# Side-chain swaps in a minibinder against ribonuclease P protein

The target is the ribonuclease P protein component from Candidatus Woesebacteria.

Target sequence: MLPHRYSLAQEREFARVKKEGKTLQSESFGASFIYEGENIPSRFGFIVSNKISKLAVERNRIKRAMKEGVRGMLEKVDFGFLAVFFAKPTATKRTGEEITNEVKEVITKII

Starting binder sequence: SDEAVEEAKRLFENEGGSADDILGVLFSYDDLSADSFREINRLIREAAEQNGDFDVPFEFIEP

Co-folded model of the target and the binder:
Amino acid sequence: MLPHRYSLAQEREFARVKKEGKTLQSESFGASFIYEGENIPSRFGFIVSNKISKLAVERNRIKRAMKEGVRGMLEKVDFGFLAVFFAKPTATKRTGEEITNEVKEVITKII
Amino acid sequence: SDEAVEEAKRLFENEGGSADDILGVLFSYDDLSADSFREINRLIREAAEQNGDFDVPFEFIEP
Repeated sequence: MLPHRYSLAQEREFARVKKEGKTLQSESFGASFIYEGENIPSRFGFIVSNKISKLAVERNRIKRAMKEGVRGMLEKVDFGFLAVFFAKPTATKRTGEEITNEVKEVITKII
Repeated sequence: SDEAVEEAKRLFENEGGSADDILGVLFSYDDLSADSFREINRLIREAAEQNGDFDVPFEFIEP
């Protein structure tokens, strides 16, 4: 489980990532990010809206899979990143493992 | 930009006001005007305050 201290929690943090960040698109999600410097702990946000699925269990499955991808890469992204992962409708057609691996691949492109 | 604001307002008023849904609009639309960006973020803030939609840090919640 991704520790909670890595969570984006405030509207202004999301707004800043949207306004100032760079975006990479993947099949199951987009990822927007800022690199702030090696002395700042990373923070991550995960968005799975009702448009992706009206089933809460499905939205939670997708969100957990994305969080697991980040958790598995924390050694490489522990500091400096402010990033938001936002799901696409195609995420409902992917397994949790596939989504998790897709996040890891995107992270390798960011670093 | 008018389309993004209209969708955000609809989600806020008619769909239970989920911050995740309005955040989805924020990140899905390119080329938002400054006014549209501010309006959508205002709606996100209101939704989060009403519904508690963002994760609460474990370090800051009571036992």

All structures and binding effects described here were computed, and none was observed in an experiment.

## 1. E59N

Swapping E59N in the binder's C-terminal loop gave a variant that ranked far worse than the baseline, meaning the best design so far. E59 had only grazed the target's H4, yet the variant could not be placed reliably. The lost negative charge may have mattered, but so faint a contact does not explain the result. The starting design remained the baseline.

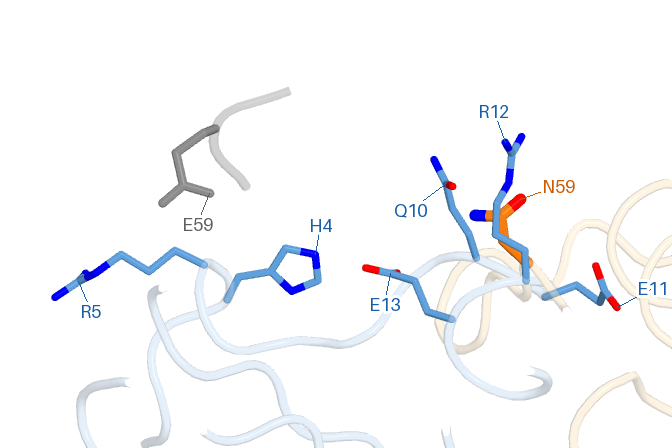
Close-up of E59N laid onto the baseline pose, with the old side chain gray, the new one orange and target residues, including H4, Q10 and E11, blue. Each close-up shows one of several predicted models, with close polar atoms joined by dashes; the discussion ignores those that don't recur across predictions.

## 2. L23M

With L23M in the binder's second helix, the modelled interaction got weaker, and the swap was dropped. Leucine had rested against the target's hydrophobic F14 and I47, whereas methionine left the binding position uncertain. Methionine is also nonpolar, so its longer, unbranched shape may simply have fitted this patch less well.

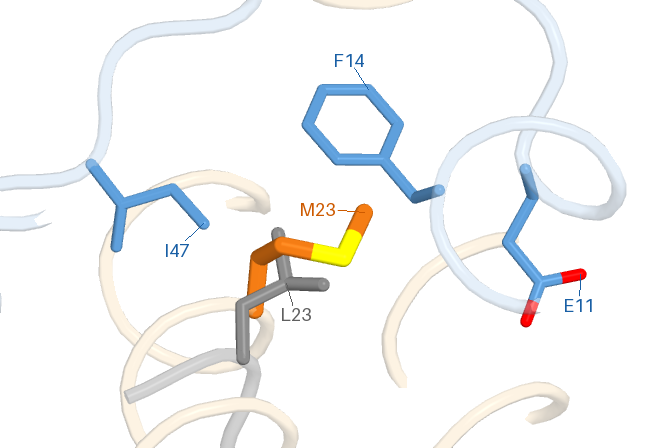
Close-up of L23M with the target's E11, F14 and I47.

## 3. F37Y

F37Y, in the binder's third helix, was predicted to destabilize the complex greatly and was not kept. The phenylalanine ring had lain against the target's A15, K18 and K19, and no dependable arrangement emerged with tyrosine. Lysines offer nonpolar stems beneath their charged tips, and an added hydroxyl may have been hard to accommodate among them.

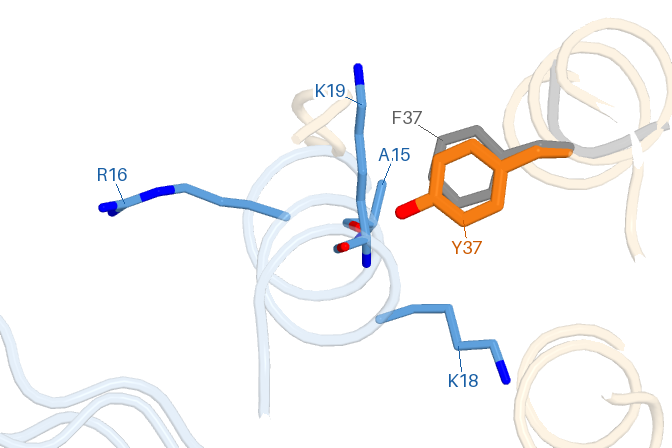
Close-up of F37Y laid onto the baseline pose, with the target's A15, R16, K18 and K19.

## 4. L32F

The modelled interface improved with L32F, in the loop between the binder's second and third helices. Leucine had only brushed the target's K18, but phenylalanine settled against it, plausibly because a broad ring covers a lysine side chain better. The binder's D30 also gained a salt bridge to K18, while its D21 lost contact with the target's S49. This variant became the baseline.

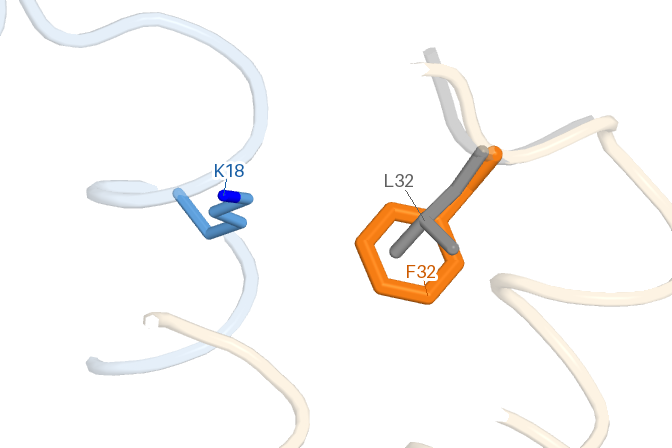
Close-up of L32F with the target's K18.

## 5. F58M

The variant carrying F58M in the C-terminal loop ranked about level with the baseline, which was retained. Phenylalanine had leaned on the target's S7, and methionine found no lasting partner. A ring against a small polar residue apparently contributed little in this pose.

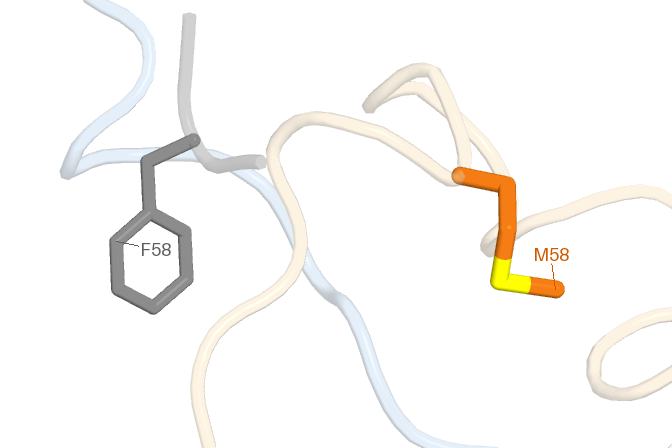
Close-up of F58M with the old binder laid onto the new pose and no target residue near enough to be drawn.

## 6. N41E

N41E, in the third helix, was expected to make a much weaker binder and was discarded. The neutral asparagine had sat against the target's E11, and with glutamate there the binder had no well-defined placement. Repulsion between the two acids is one possible cause, as is the greater length of the new side chain.

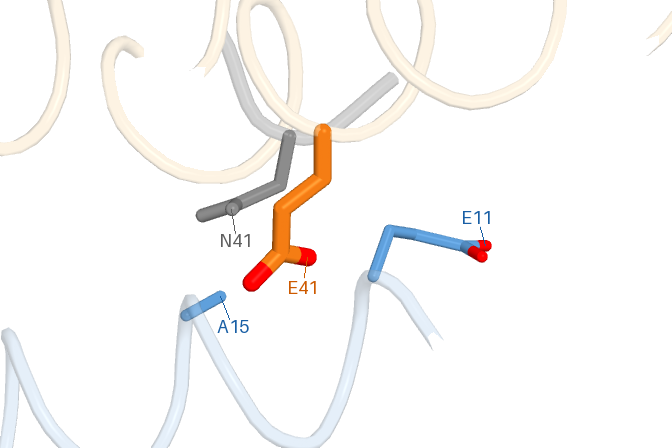
Close-up of N41E with the target's E11 and A15.

## 7. L23I

L23I, in the second helix, ranked worse, leaving leucine in place. Isoleucine still met the target's F14 and I47, but the binder's F27 lost its own contact with I47. Branching closer to the backbone may have disturbed the shared packing. Together with L23M, this suggested that the site discriminates by shape among hydrophobic side chains of similar size.

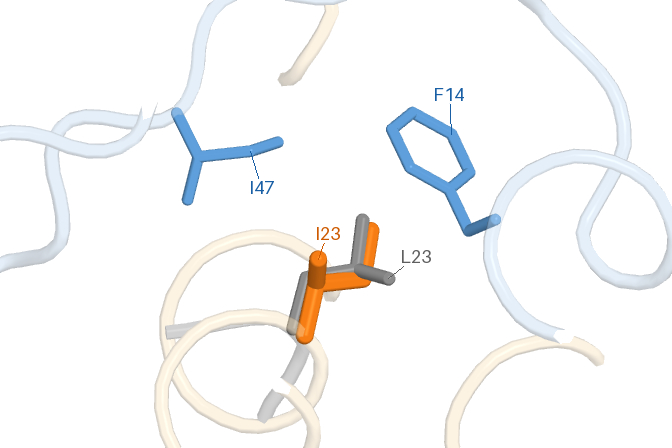
Close-up of L23I with the target's F14 and I47.

## 8. F27M

The modelled interface deteriorated sharply with F27M in the second helix, so the baseline stood. Phenylalanine had filled a largely hydrophobic pocket formed by the target's F14, V17, K18, S32, I47, V84 and F86. The methionine variant could not be positioned with confidence. A slim, flexible chain probably could not replace a rigid ring that reached both the target's helix and its strands.

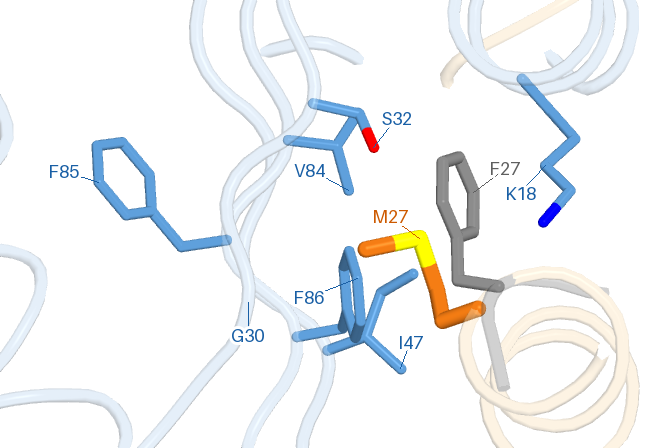
Close-up of F27M laid onto the baseline pose, with target residues including K18, S32, I47, V84 and F86.

## 9. F60W

Introducing F60W into the C-terminal loop made the modelled interaction much weaker, and the swap was set aside. F60 had made only glancing contact with the target's S7, and tryptophan left the arrangement of the complex unresolved. The larger ring may have hindered the loop, though the contacts offer no clear cause.

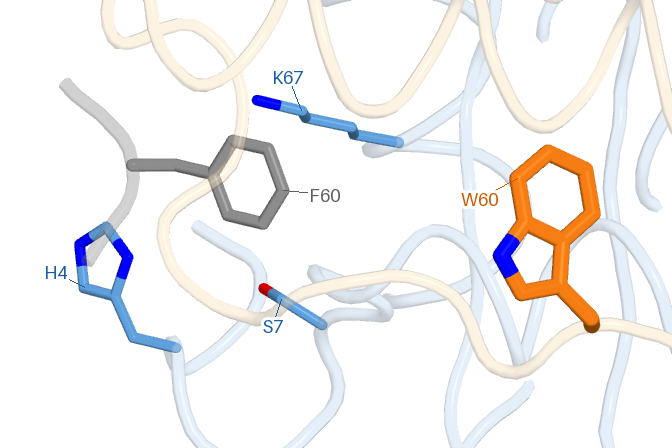
Close-up of F60W laid onto the baseline pose, with the target's H4, S7 and K67.

## 10. E62N

E62N, next to the binder's last residue, ranked far below the baseline and went no further. Glutamate had just skimmed the target's M1, and the variant had no trustworthy placement. As with E59N, removing an acid from this loop was costly in a way that its marginal contact did not explain.

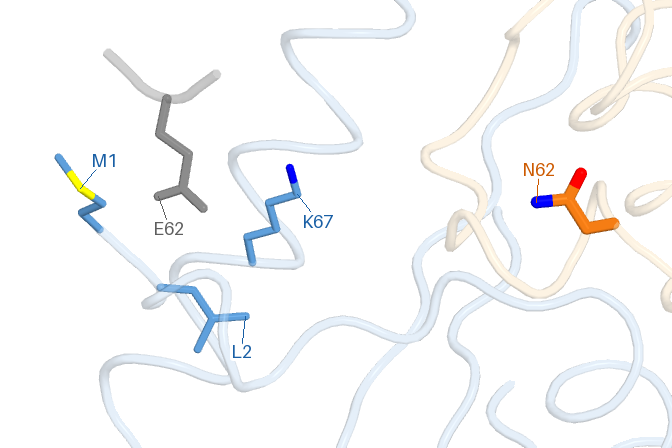
Close-up of E62N laid onto the baseline pose, with the target's M1, L2 and K67.

## 11. N41R

N41R, in the third helix, was predicted to destabilize the complex severely and was rejected. Arginine might in principle have paired with the target's E11, the asparagine's neighbor, but no convincing binding geometry appeared. Since both charges fared badly here, repulsion alone is an inadequate account. The position more likely suits a short, neutral side chain.

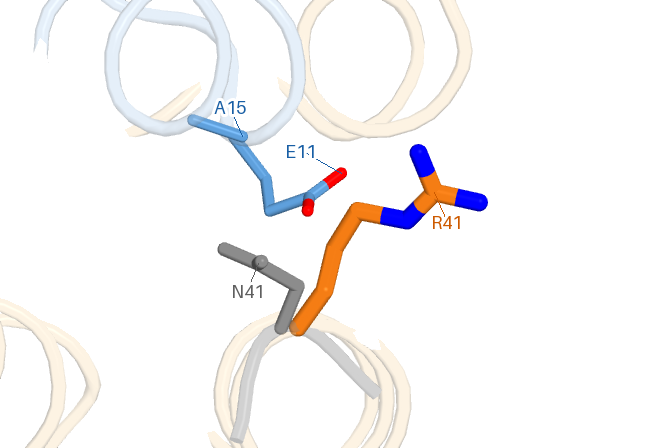
Close-up of N41R laid onto the baseline pose, with the target's E11 and A15.

## 12. F37Y

Made this time on the baseline containing F32, F37Y was again expected to give a much weaker binder. The ring's fit against the target's A15, K18 and K19 once more gave way to an uncertain complex. The hydroxyl thus seemed unwelcome in either background, and F37 stayed.

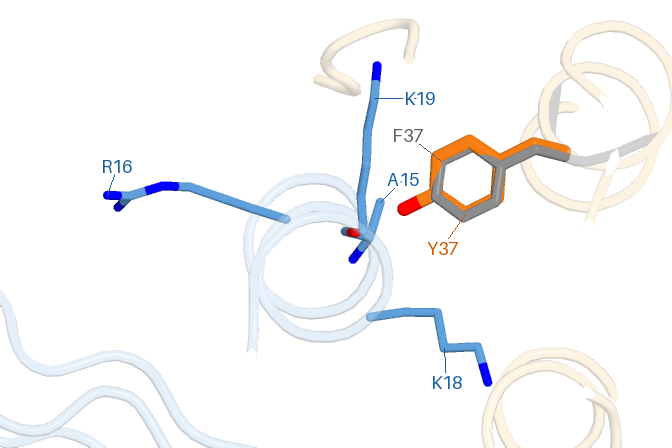
Close-up of F37Y laid onto the baseline pose, with the target's A15, R16, K18 and K19.

## 13. P57E

With P57E in the C-terminal loop, the modelled interaction got much stronger. Proline had no persistent target contact in the baseline, and glutamate only lightly met the target's Q10, F14, F44 and G45, but the pose shifted. The binder's V56 came to rest on the target's F14, its F27 gained a backbone hydrogen bond to K18, and its E15 formed a salt bridge with K54. Meanwhile the binder's D20 lost its salt bridge to the target's K63, and L23 lost contact with I47.

Proline restricts the backbone, so its removal may have let the loop find a better fit, perhaps mattering more than the glutamate itself. The variant became the baseline, carrying L32F and P57E.

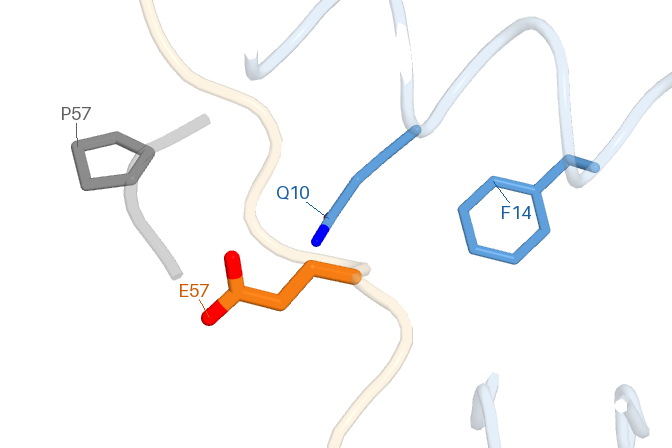
Close-up of P57E with the old binder laid onto the new pose, showing the target's Q10 and F14.

## 14. V56F

V56F, in the same loop, ranked far worse and was not adopted. Valine had nestled among the target's F14, F46 and I47, whereas phenylalanine reached only F14 and the pose moved again. The binder's F58 lost the target's E13 and V17, and its F27 lost the backbone hydrogen bond to K18. The binder's D20 and L23 regained the target's K63 and I47, respectively. The ring was probably too bulky for the valine's niche, partly undoing the preceding rearrangement.

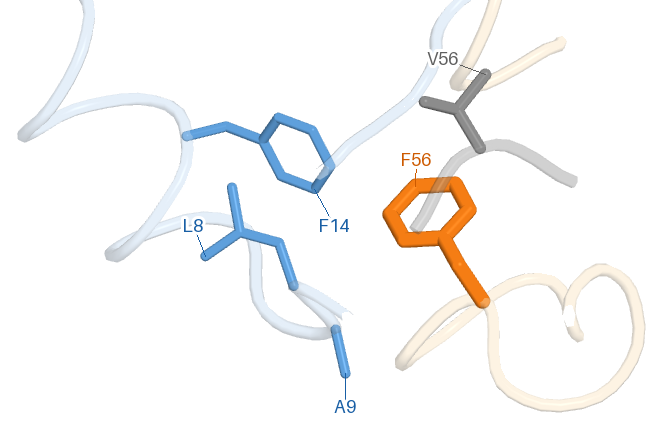
Close-up of V56F with the old binder laid onto the new pose, showing the target's L8, A9 and F14.

## 15. E7A

E7A, in the binder's first helix, caused a large deterioration of the modelled interface, and glutamate was retained. E7 had formed a salt bridge with the target's K51, which alanine cannot make, and the variant's position on the target became doubtful. The charge pair may help hold this helix in place.

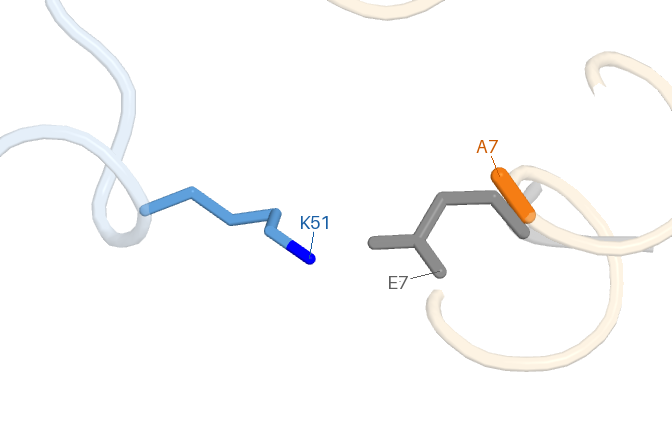
Close-up of E7A laid onto the baseline pose, with the target's K51.

## 16. D21S

The D21S variant, altered in the second helix, was expected to be a far weaker binder and did not replace the baseline. Aspartate had lain against the target's S49 and N50, hydrogen bonding to both the backbone and the side chain of N50. Serine bonded only to S49.

Elsewhere, the binder's L23 regained the target's I47 and its I44 and F54 reached Y6, while its E15 lost K54 and its F58 lost V17. A small hydroxyl probably could not reproduce the carboxylate's hold on N50.

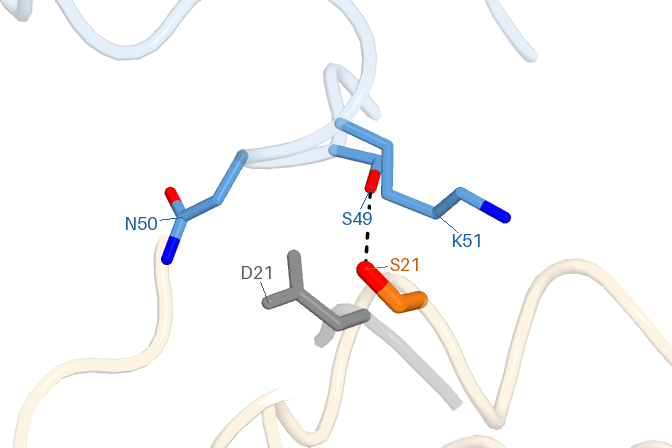
Close-up of D21S with the target's S49, N50 and K51.

## 17. P63W

At the binder's C-terminus, P63W was predicted to destabilize the complex strongly, and the baseline was unchanged. Proline had fitted against the target's L74, but tryptophan yielded no reliable arrangement. This hydrophobic contact may need a compact ring, with little room for a bulky one.

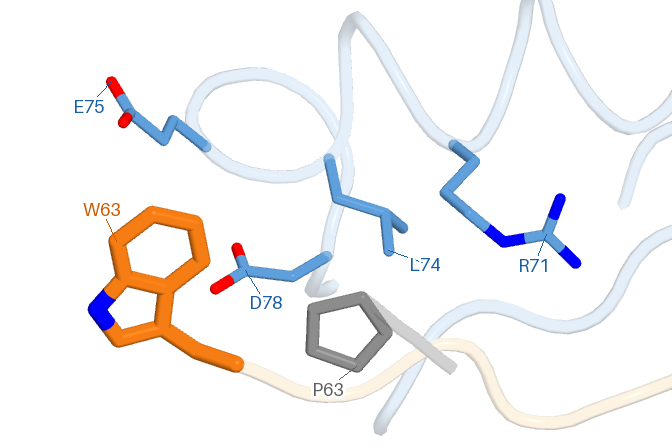
Close-up of P63W laid onto the baseline pose, with the target's R71, L74, E75 and D78.

## 18. A48T

A48T, in the third helix, left the modelled interaction essentially unchanged and was not carried forward. Alanine had no consistent target partner, while the larger threonine reached the target's S7. The added contact evidently brought no net benefit.

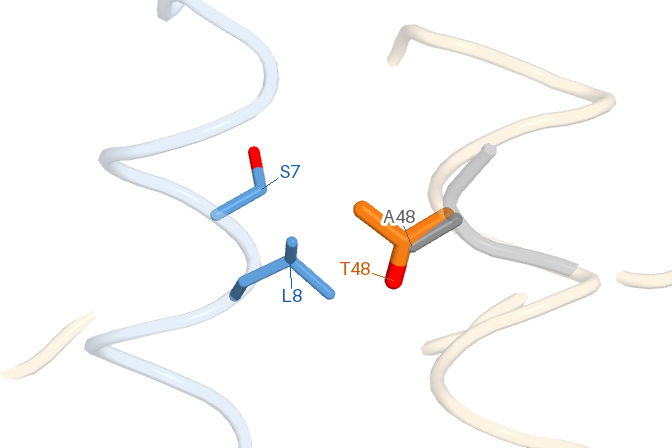
Close-up of A48T with the target's S7 and L8.

## 19. D20S

D20S, in the second helix, ranked better and became the baseline. Aspartate and serine alike only skirted the target's I47 and S49, so the local contacts did not explain the gain. The aspartate had already lost its salt bridge to the target's K63, and shedding an unpaired charge may have helped.

Farther away, the binder's R45 and E49 both came against the target's S7, with E49 also forming a hydrogen bond. The binder's E15 lost its salt bridge to the target's K54, and its I44 lost contact with E11.

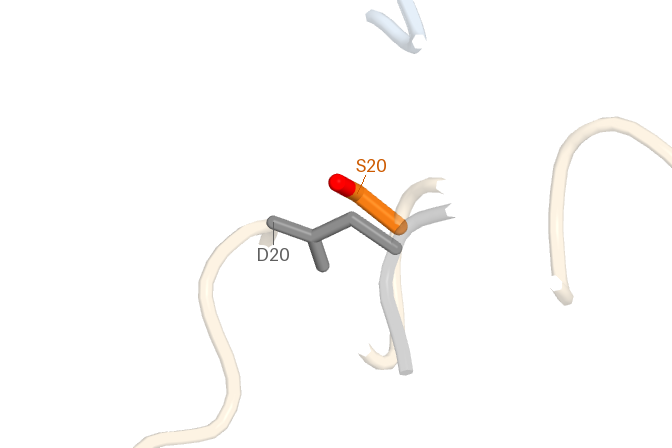
Close-up of D20S, with no target residue near enough to be drawn.

## What the target asks of a binder

The best design combined L32F, P57E and D20S. It ranked far better than the start, and its interface was predicted with confidence.

Final binder sequence: SDEAVEEAKRLFENEGGSASDILGVLFSYDDFSADSFREINRLIREAAEQNGDFDVEFEFIEP

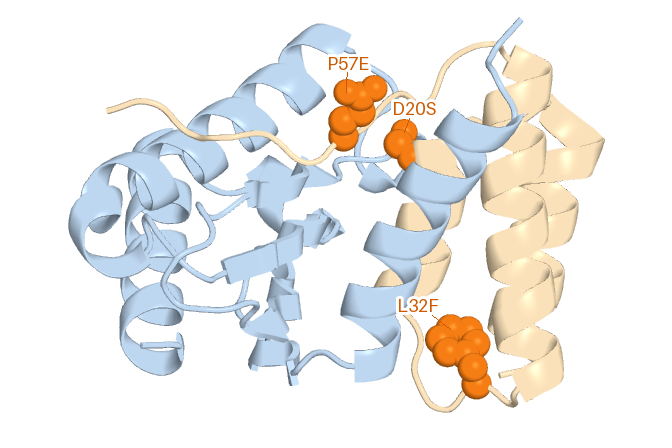
The final complex, with the target pale blue, the binder pale orange and the side chains that differ from the start as orange spheres.

The predictions favored a closely fitted hydrophobic center: the binder's F27 in the pocket bounded by the target's F14, V17, I47, V84 and F86, with L23 and a compact V56 against F14. The target's K18 was best served by phenylalanines at binder positions 32 and 37, alongside a salt bridge from D30 and backbone hydrogen bonds from L26, F27 and Y29.

Among polar positions, they favored the binder's E7 opposite the target's K51, D21 bonded to N50, a short neutral N41 beside E11, and serine over an unpaired aspartate at binder position 20.

They also favored glutamate over proline at binder position 57, with the C-terminal loop lying along the target. In the final model, the binder's E57 hydrogen bonded to the target's Y6, and its E59 joined F44 backbone to backbone and paired with K67. The binder's F58 covered a patch including the target's F14, V17, L82 and V84, its I61 met F44, F46, V70 and L74, and its P63 also rested on L74. Swaps at binder positions 58 to 62 were tested only before the pose shifted, so they say little about these final contacts.

The predictions argued against bulkier rings at binder positions 56, 60 and 63, methionine at 23 or 27, isoleucine at 23, tyrosine at 37, long charged side chains at 41, and the tested losses of acids at 7, 21, 59 and 62.